# Minibinder mutations against the spore protein YkvP/CgeB glycosyl transferase-like domain-containing protein

Target sequence: MRITFLGNHTVSYSSESHHCKSLESLGHEVVRLQEGQSSGEQVLAEAQDSDMLVVVHTHGWRTPGLELSEVLNRLDIPTVTYHLDLWFGLQRQNDLDADPFYRSIGHFFTVDKLMADWFNQNTNVKGHFLPAGVYDQECYISTEPSEHANDVIFVGSKRYHPEWPWRPQLIDWLRGRYGSRFTHIGGDGDTGTIRGDQLNRAYANSKVAVGDTLCLGFNYPHYASDRIFEASGRGGAQIFPSIAGLDDWFTDGEHLRYFIFGDFDGLQAQIDWMLDNPDERERIRRAGHEHVKANHTYKHRWQTILETVC

Starting binder sequence: MKKYISDSDDEDNEELFKENGYDKLTPEDEAELMLESFKNYLKSLGQYTDEEIEEYKKFIEKLLK

Changes in binding were judged from predicted complexes, so all structures and outcomes were computed rather than measured in the lab.

## Step 1: p.Tyr41Met

The mutation p.Tyr41Met was predicted to be neutral, and the starting design remained the parent sequence. In binder helix 2, Tyr41 had rested against target Leu114, Phe218 and Tyr220. Methionine kept target Tyr220 and reached Phe88 in place of the other two, suggesting that a flexible nonpolar chain could stand in for the ring on this hydrophobic patch.

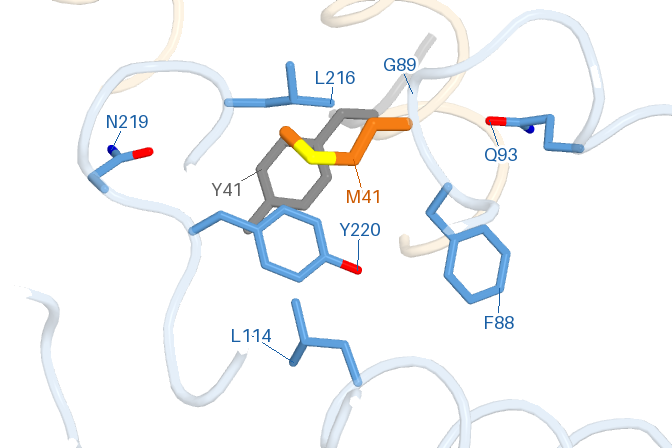
Binder p.Tyr41Met, with the old side chain gray, the new one orange and target residues, including Phe88, Leu114 and Tyr220, blue. Each close-up shows one of several predicted models, with close polar atoms joined by dashes; only those that persist from model to model count as bonds in the text.

## Step 2: p.Lys3Thr, p.Asp9Thr, p.Ser37Met, p.Tyr41Met

Together, p.Lys3Thr, p.Asp9Thr, p.Ser37Met and p.Tyr41Met ranked worse and were dropped. The binder could not be placed reliably. Threonine could not replace binder Asp9's salt bridge to target Arg227, and methionine lacked the hydroxyl with which binder Ser37 had bonded to the backbone of target Gly89. Since p.Tyr41Met alone had been neutral, the other mutations were likelier causes.

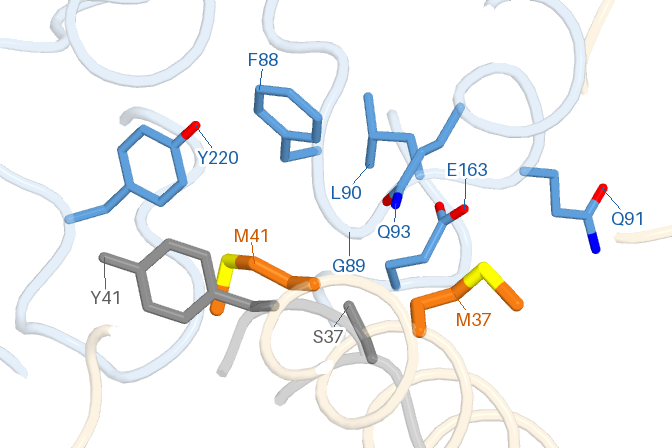
Binder p.Tyr41Met and p.Ser37Met with target Phe88, Gly89, Glu163 and Tyr220.

## Step 3: p.Tyr4Arg, p.Asp12Ser, p.Tyr22Ala, p.Glu30Trp

The set p.Tyr4Arg, p.Asp12Ser, p.Tyr22Ala and p.Glu30Trp was predicted to be deleterious and was discarded. No dependable pose emerged. Binder Tyr4 had lain against target Arg92 and Asp95, where an arginine might have been repelled by the former. Alanine removed the binder Tyr22 side chain that had met target Gln91 and Pro162, another possible cost.

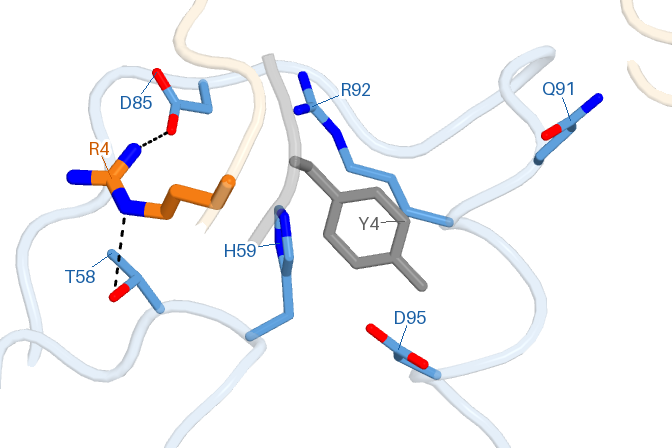
Binder p.Tyr4Arg with target Thr58, Arg92 and Asp95.

## Step 4: p.Asp7Val, p.Glu30Val, p.Tyr41Leu

Combining p.Asp7Val, p.Glu30Val and p.Tyr41Leu ranked worse, leaving the parent sequence unchanged. The new pose was uncertain. Binder Asp7 had formed a salt bridge with target Arg92 and hydrogen bonds with target His161 and Tyr223. Valine's side chain could make none of these, although its effect was not separated from those of the helix 2 mutations.

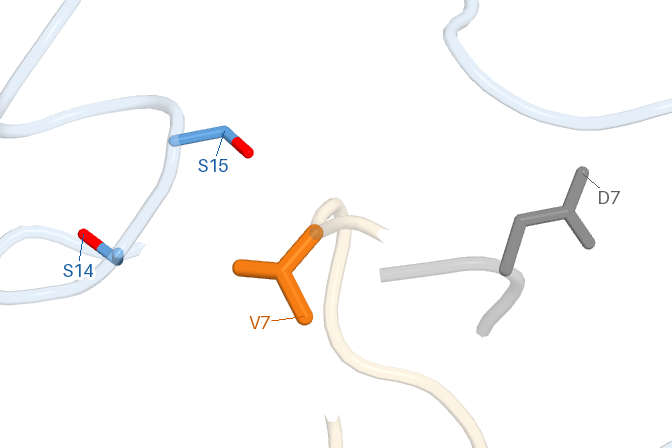
Binder p.Asp7Val with target Ser14 and Ser15, the old binder overlaid on the new pose.

## Step 5: p.Ile5Phe, p.Ser8Arg, p.Ile60Met

The mutations p.Ile5Phe, p.Ser8Arg and p.Ile60Met were jointly predicted to be beneficial and entered the parent sequence. In the binder's N-terminal loop, Phe5 kept the backbone hydrogen bond to target Arg92 and extended its packing from target His161 to Pro162. Binder Arg8 traded serine's hydrogen bond to target Asp226 for one to Ser15, while lying against target Leu84 and Asp226. Met60, in binder helix 3, only grazed target Phe218.

Elsewhere, binder Lys3 gained a salt bridge to target Asp95, and binder Asp7 lost its bridge to target Arg92. A ring against proline and a positive charge beside aspartate were both plausible gains, but neither was tested alone.

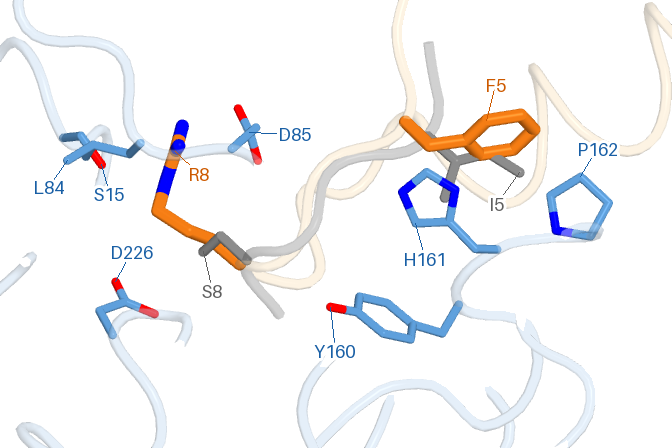
Binder p.Ile5Phe and p.Ser8Arg with target Ser15, His161, Pro162 and Asp226.

## Step 6: p.Lys3Tyr, p.Glu30Tyr, p.Tyr41Trp

With p.Lys3Tyr, p.Glu30Tyr and p.Tyr41Trp, the design ranked far worse than the new parent sequence and was not kept. It had no well-defined position on the target. Tyrosine could not preserve binder Lys3's salt bridge to target Asp95, and tryptophan may have been too bulky for binder Tyr41's place among target Leu114, Leu216 and Tyr220.

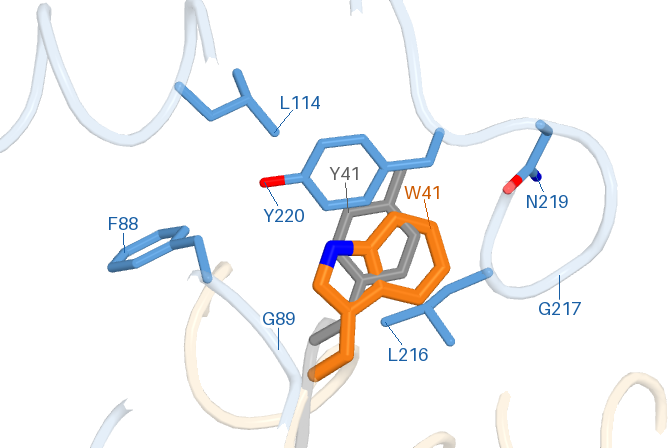
Binder p.Tyr41Trp with target Phe88, Leu114, Leu216 and Tyr220.

## Step 7: p.Phe5Tyr, p.Asp10Ala, p.Asp23Tyr

The combination of p.Phe5Tyr, p.Asp10Ala and p.Asp23Tyr was predicted to be strongly deleterious and was dropped. Binder Phe5 had packed against target His161 and Pro162, whereas binder Asp10 had no stable partner and Asp23 only brushed target Arg159. The added hydroxyl at position 5 may have fitted poorly, but without a trustworthy pose the contacts did not explain so large a fall.

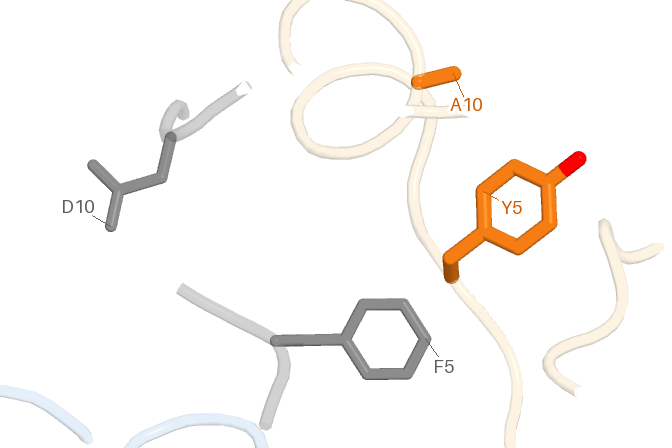
Binder p.Phe5Tyr and p.Asp10Ala, the old binder overlaid on the new pose, with no target residue near enough to draw.

## Step 8: p.Glu11Gln, p.Glu14Lys, p.Phe17Asn, p.Leu64Ala

A variant carrying p.Glu11Gln, p.Glu14Lys, p.Phe17Asn and p.Leu64Ala ranked worse and was set aside. Its placement was unresolved. In binder helix 1, Phe17 had covered the target loop from Arg159 to Pro162, which a small, polar asparagine probably could not do. Lysine at binder position 14 also put a positive charge where glutamate had been close to target Arg159.

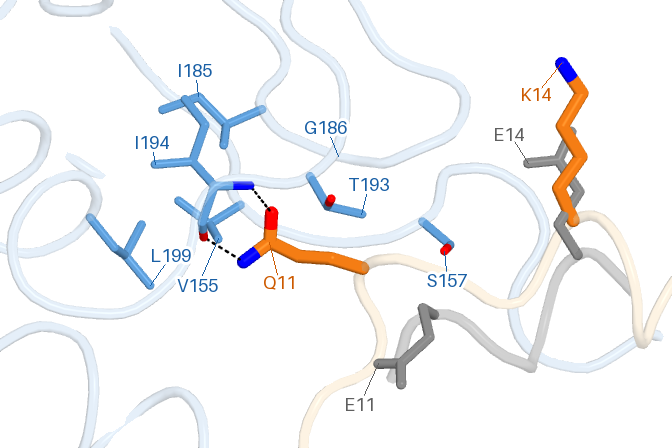
Binder p.Glu11Gln and p.Glu14Lys with target Ser157, Gly186 and Thr193, the old binder overlaid on the new pose.

## Step 9: p.Met1Leu, p.Lys3Thr, p.Asp9Glu, p.Glu30Val

The prediction for p.Met1Leu, p.Lys3Thr, p.Asp9Glu and p.Glu30Val was deleterious, so the parent sequence stood. The complex was too uncertain to yield contacts. Threonine removed the charge that had paired binder Lys3 with target Asp95. Glutamate kept the charge of binder Asp9, but its extra length may have disturbed the bridge to target Arg227.

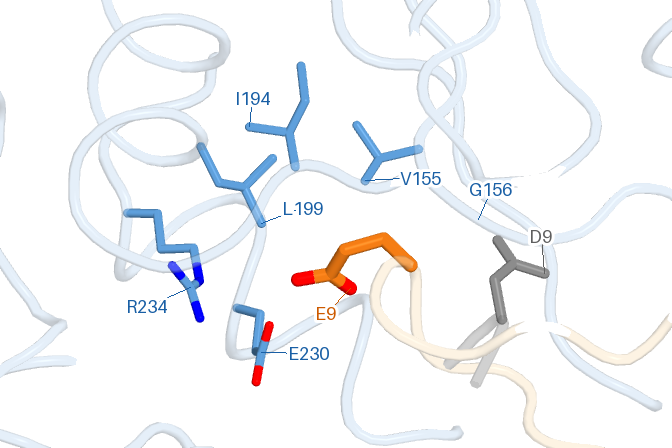
Binder p.Asp9Glu with target Ile194, Glu230 and Arg234, the old binder overlaid on the new pose.

## Step 10: p.Lys2Leu, p.Phe17Met, p.Glu30Ser, p.Phe38Tyr

Together, p.Lys2Leu, p.Phe17Met, p.Glu30Ser and p.Phe38Tyr ranked better and were carried forward. In binder helix 2, Ser30 kept the contact with target Pro165 and added a hydrogen bond to the backbone of target Pro162. Binder Leu2 settled against target His59, which lysine had only skimmed. Binder Met17 held target Arg159, His161 and Pro162 but released Tyr160, while binder Tyr38 kept target Leu216 but not Gly217.

Binder Arg8 also gained a salt bridge to target Glu230. The added polar contacts may have helped, but this step could not assign the gain to one mutation.

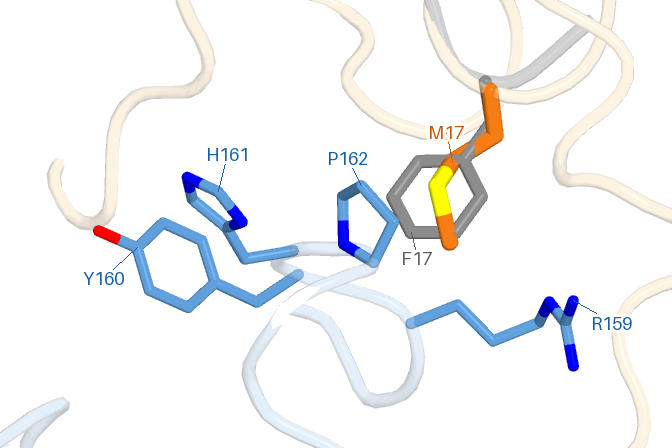
Binder p.Phe17Met with target Arg159, Tyr160, His161 and Pro162.

## Step 11: p.Ser30Glu

On its own, the reversion p.Ser30Glu was predicted to be deleterious, and serine was retained. Glutamate still touched target Pro165 and formed a salt bridge with target Arg159, but lost the hydrogen bond to the Pro162 backbone. A short hydroxyl side chain therefore seemed to suit this target loop better than a longer, charged one, perhaps because an exposed salt bridge competes with water. Contacts also shifted elsewhere, including the loss of binder Tyr56's hydrogen bond to target Leu216.

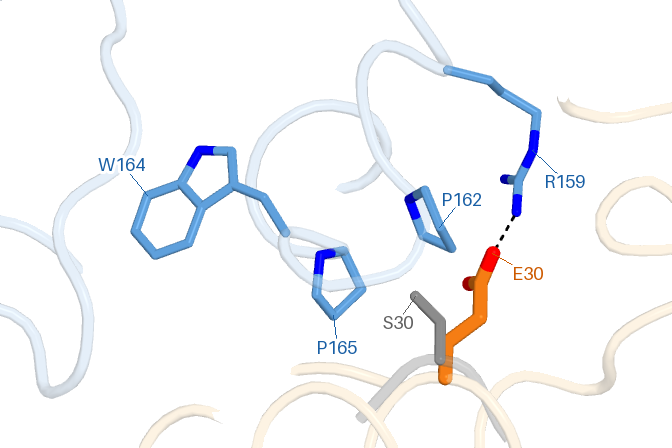
Binder p.Ser30Glu with target Arg159, Pro162, Trp164 and Pro165.

## Step 12: p.Asp9Tyr, p.Lys24Gly, p.Ser37Tyr, p.Phe59Asp

The set p.Asp9Tyr, p.Lys24Gly, p.Ser37Tyr and p.Phe59Asp ranked far worse and was discarded. No reliable binding mode was found. In binder helix 3, Phe59 had lain on target Phe218, Phe261 and Gly262, a nonpolar surface likely to disfavor aspartate. Tyrosine may also have crowded the site where binder Ser37 had hydrogen-bonded to target Glu163.

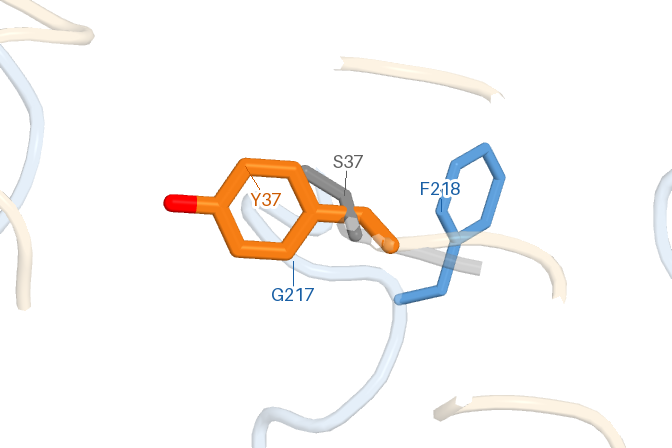
Binder p.Ser37Tyr with target Gly217 and Phe218, the old binder overlaid on the new pose.

## Step 13: p.Met34Arg, p.Tyr41Ala, p.Leu64Thr

Introducing p.Met34Arg, p.Tyr41Ala and p.Leu64Thr was predicted to be strongly deleterious, and none was kept. The pose was again in doubt. Binder Met34 had packed against target Glu163, Trp164 and Pro165, and binder Tyr41 against target Leu216, Gly217 and Tyr220. Charging one side chain and truncating the other probably undermined the hydrophobic face of helix 2.

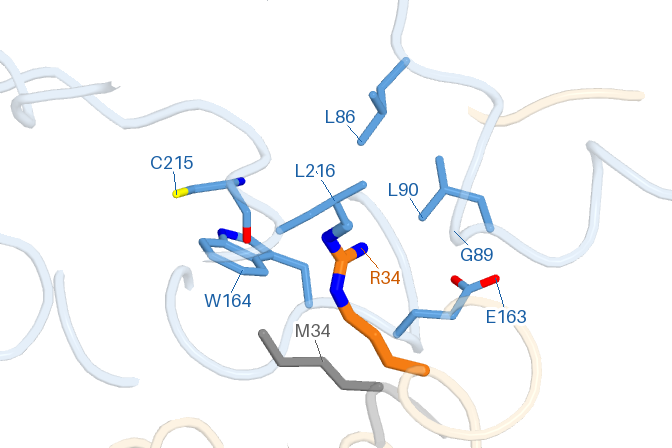
Binder p.Met34Arg with target Glu163, Trp164 and Leu216.

## Step 14: p.Arg8Ser, p.Met17Tyr, p.Ser30Glu, p.Leu63Lys

The variant with p.Arg8Ser, p.Met17Tyr, p.Ser30Glu and p.Leu63Lys ranked worse and was dropped. Binder Ser8 lost arginine's salt bridges to target Asp226 and Glu230. Binder Glu30, already unfavorable alone, lost the hydrogen bond to target Pro162. Binder Lys63 lay against target Phe218, whereas leucine had met Trp166. A new hydrogen bond from binder Tyr17 to the backbone of target His161 apparently did not compensate.

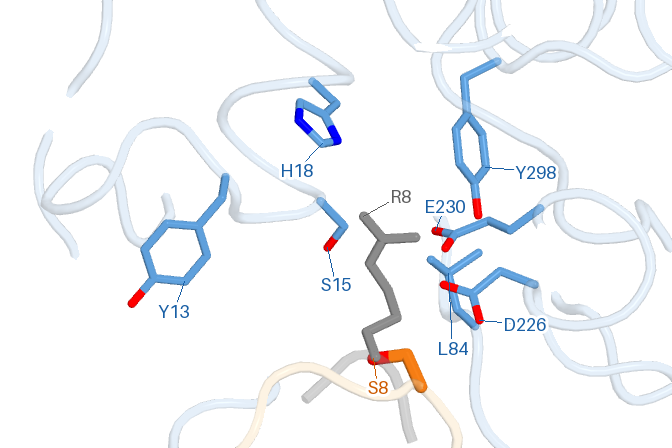
Binder p.Arg8Ser with target Ser15, His18, Asp226 and Glu230.

## Step 15: p.Arg8Ser, p.Met17Phe, p.Leu33Met, p.Tyr38Phe

Combining p.Arg8Ser, p.Met17Phe, p.Leu33Met and p.Tyr38Phe ranked far worse, so the parent sequence stayed. Binder Ser8 again gave up the bridges to target Asp226 and Glu230, making only a backbone hydrogen bond to target Asp85. The binder's N-terminus also lost hydrogen bonds to target His59 and Trp61.

The other sites changed little: binder Phe17 regained target Tyr160, binder Met33 kept leucine's partners, and binder Phe38 met target Gly217 instead of Leu216. Losing arginine was a plausible cause, but the contacts did not clearly explain the steeper fall than in step 14.

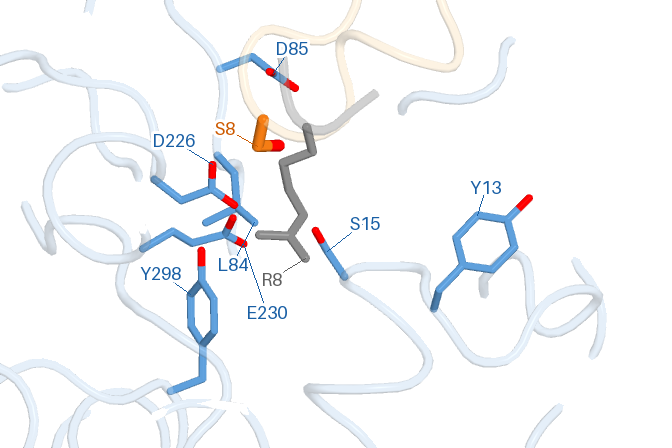
Binder p.Arg8Ser with target Ser15, Asp85, Asp226 and Glu230.

## Step 16: p.Asp12Glu

The mutation p.Asp12Glu was predicted to be beneficial and was kept. Neither side chain at this position in binder helix 1 made a persistent target contact, so direct interactions did not explain the gain. Glutamate favors helices more than aspartate does and may have steadied this segment. Nearby, binder Asp7 and Asp10 gained hydrogen bonds to target Ser225 and Ser157 respectively, although some contacts with target Leu114 and Leu216 were lost.

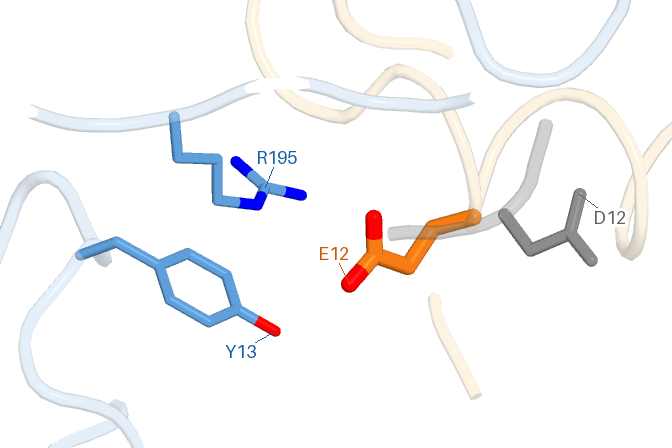
Binder p.Asp12Glu with target Tyr13 and Arg195.

## The accumulated mutations

The step 16 design was the best overall and ranked far better than the start. It carried p.Lys2Leu, p.Ile5Phe, p.Ser8Arg, p.Asp12Glu, p.Phe17Met, p.Glu30Ser, p.Phe38Tyr and p.Ile60Met, and its interface was predicted with confidence.

Final binder sequence: MLKYFSDRDDEENEELMKENGYDKLTPEDSAELMLESYKNYLKSLGQYTDEEIEEYKKFMEKLLK

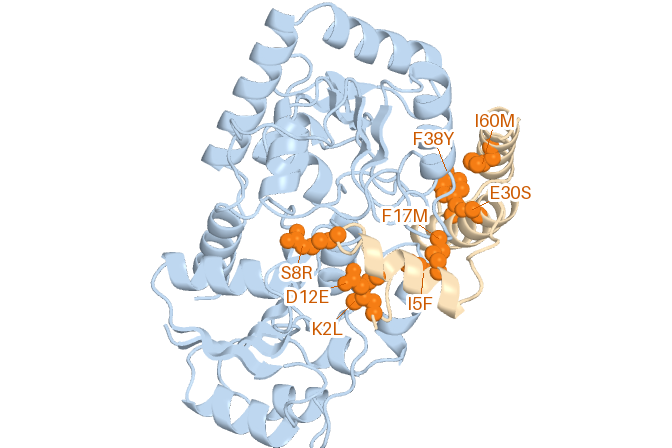
The final complex, with the target pale blue, the binder pale orange and side chains differing from the start as orange spheres.

## What the predictions favored

At the target's polar site, the predictions favored complementary charges. Binder Asp7 finally paired with target Arg167 and Arg227, and binder Arg8 with target Asp226 and Glu230. Binder Glu11 and Glu14 bridged to target Arg195 and Arg159 respectively. Glutamate ranked above aspartate at binder position 12, probably for an indirect reason.

Around target Pro162, the best design placed aromatic or nonpolar side chains at binder positions 5, 17, 22 and 33, with a serine at 30 bonding to the target backbone. Binder Met34, Tyr38 and Tyr41 covered target Leu216 and its neighbors, with methionine tolerated at 41 in the starting design. Binder Phe59 and Leu63 extended the hydrophobic contact to target Phe218, Phe261 and Trp166.

The predictions directly disfavored glutamate in place of serine at binder position 30. Less certainly, because the mutations came in groups, they argued against removing the charges at binder positions 3, 7 and 8, enlarging Ser37, stripping nonpolar bulk from 17, 22 or 41, and placing charges at 34, 59 or 63.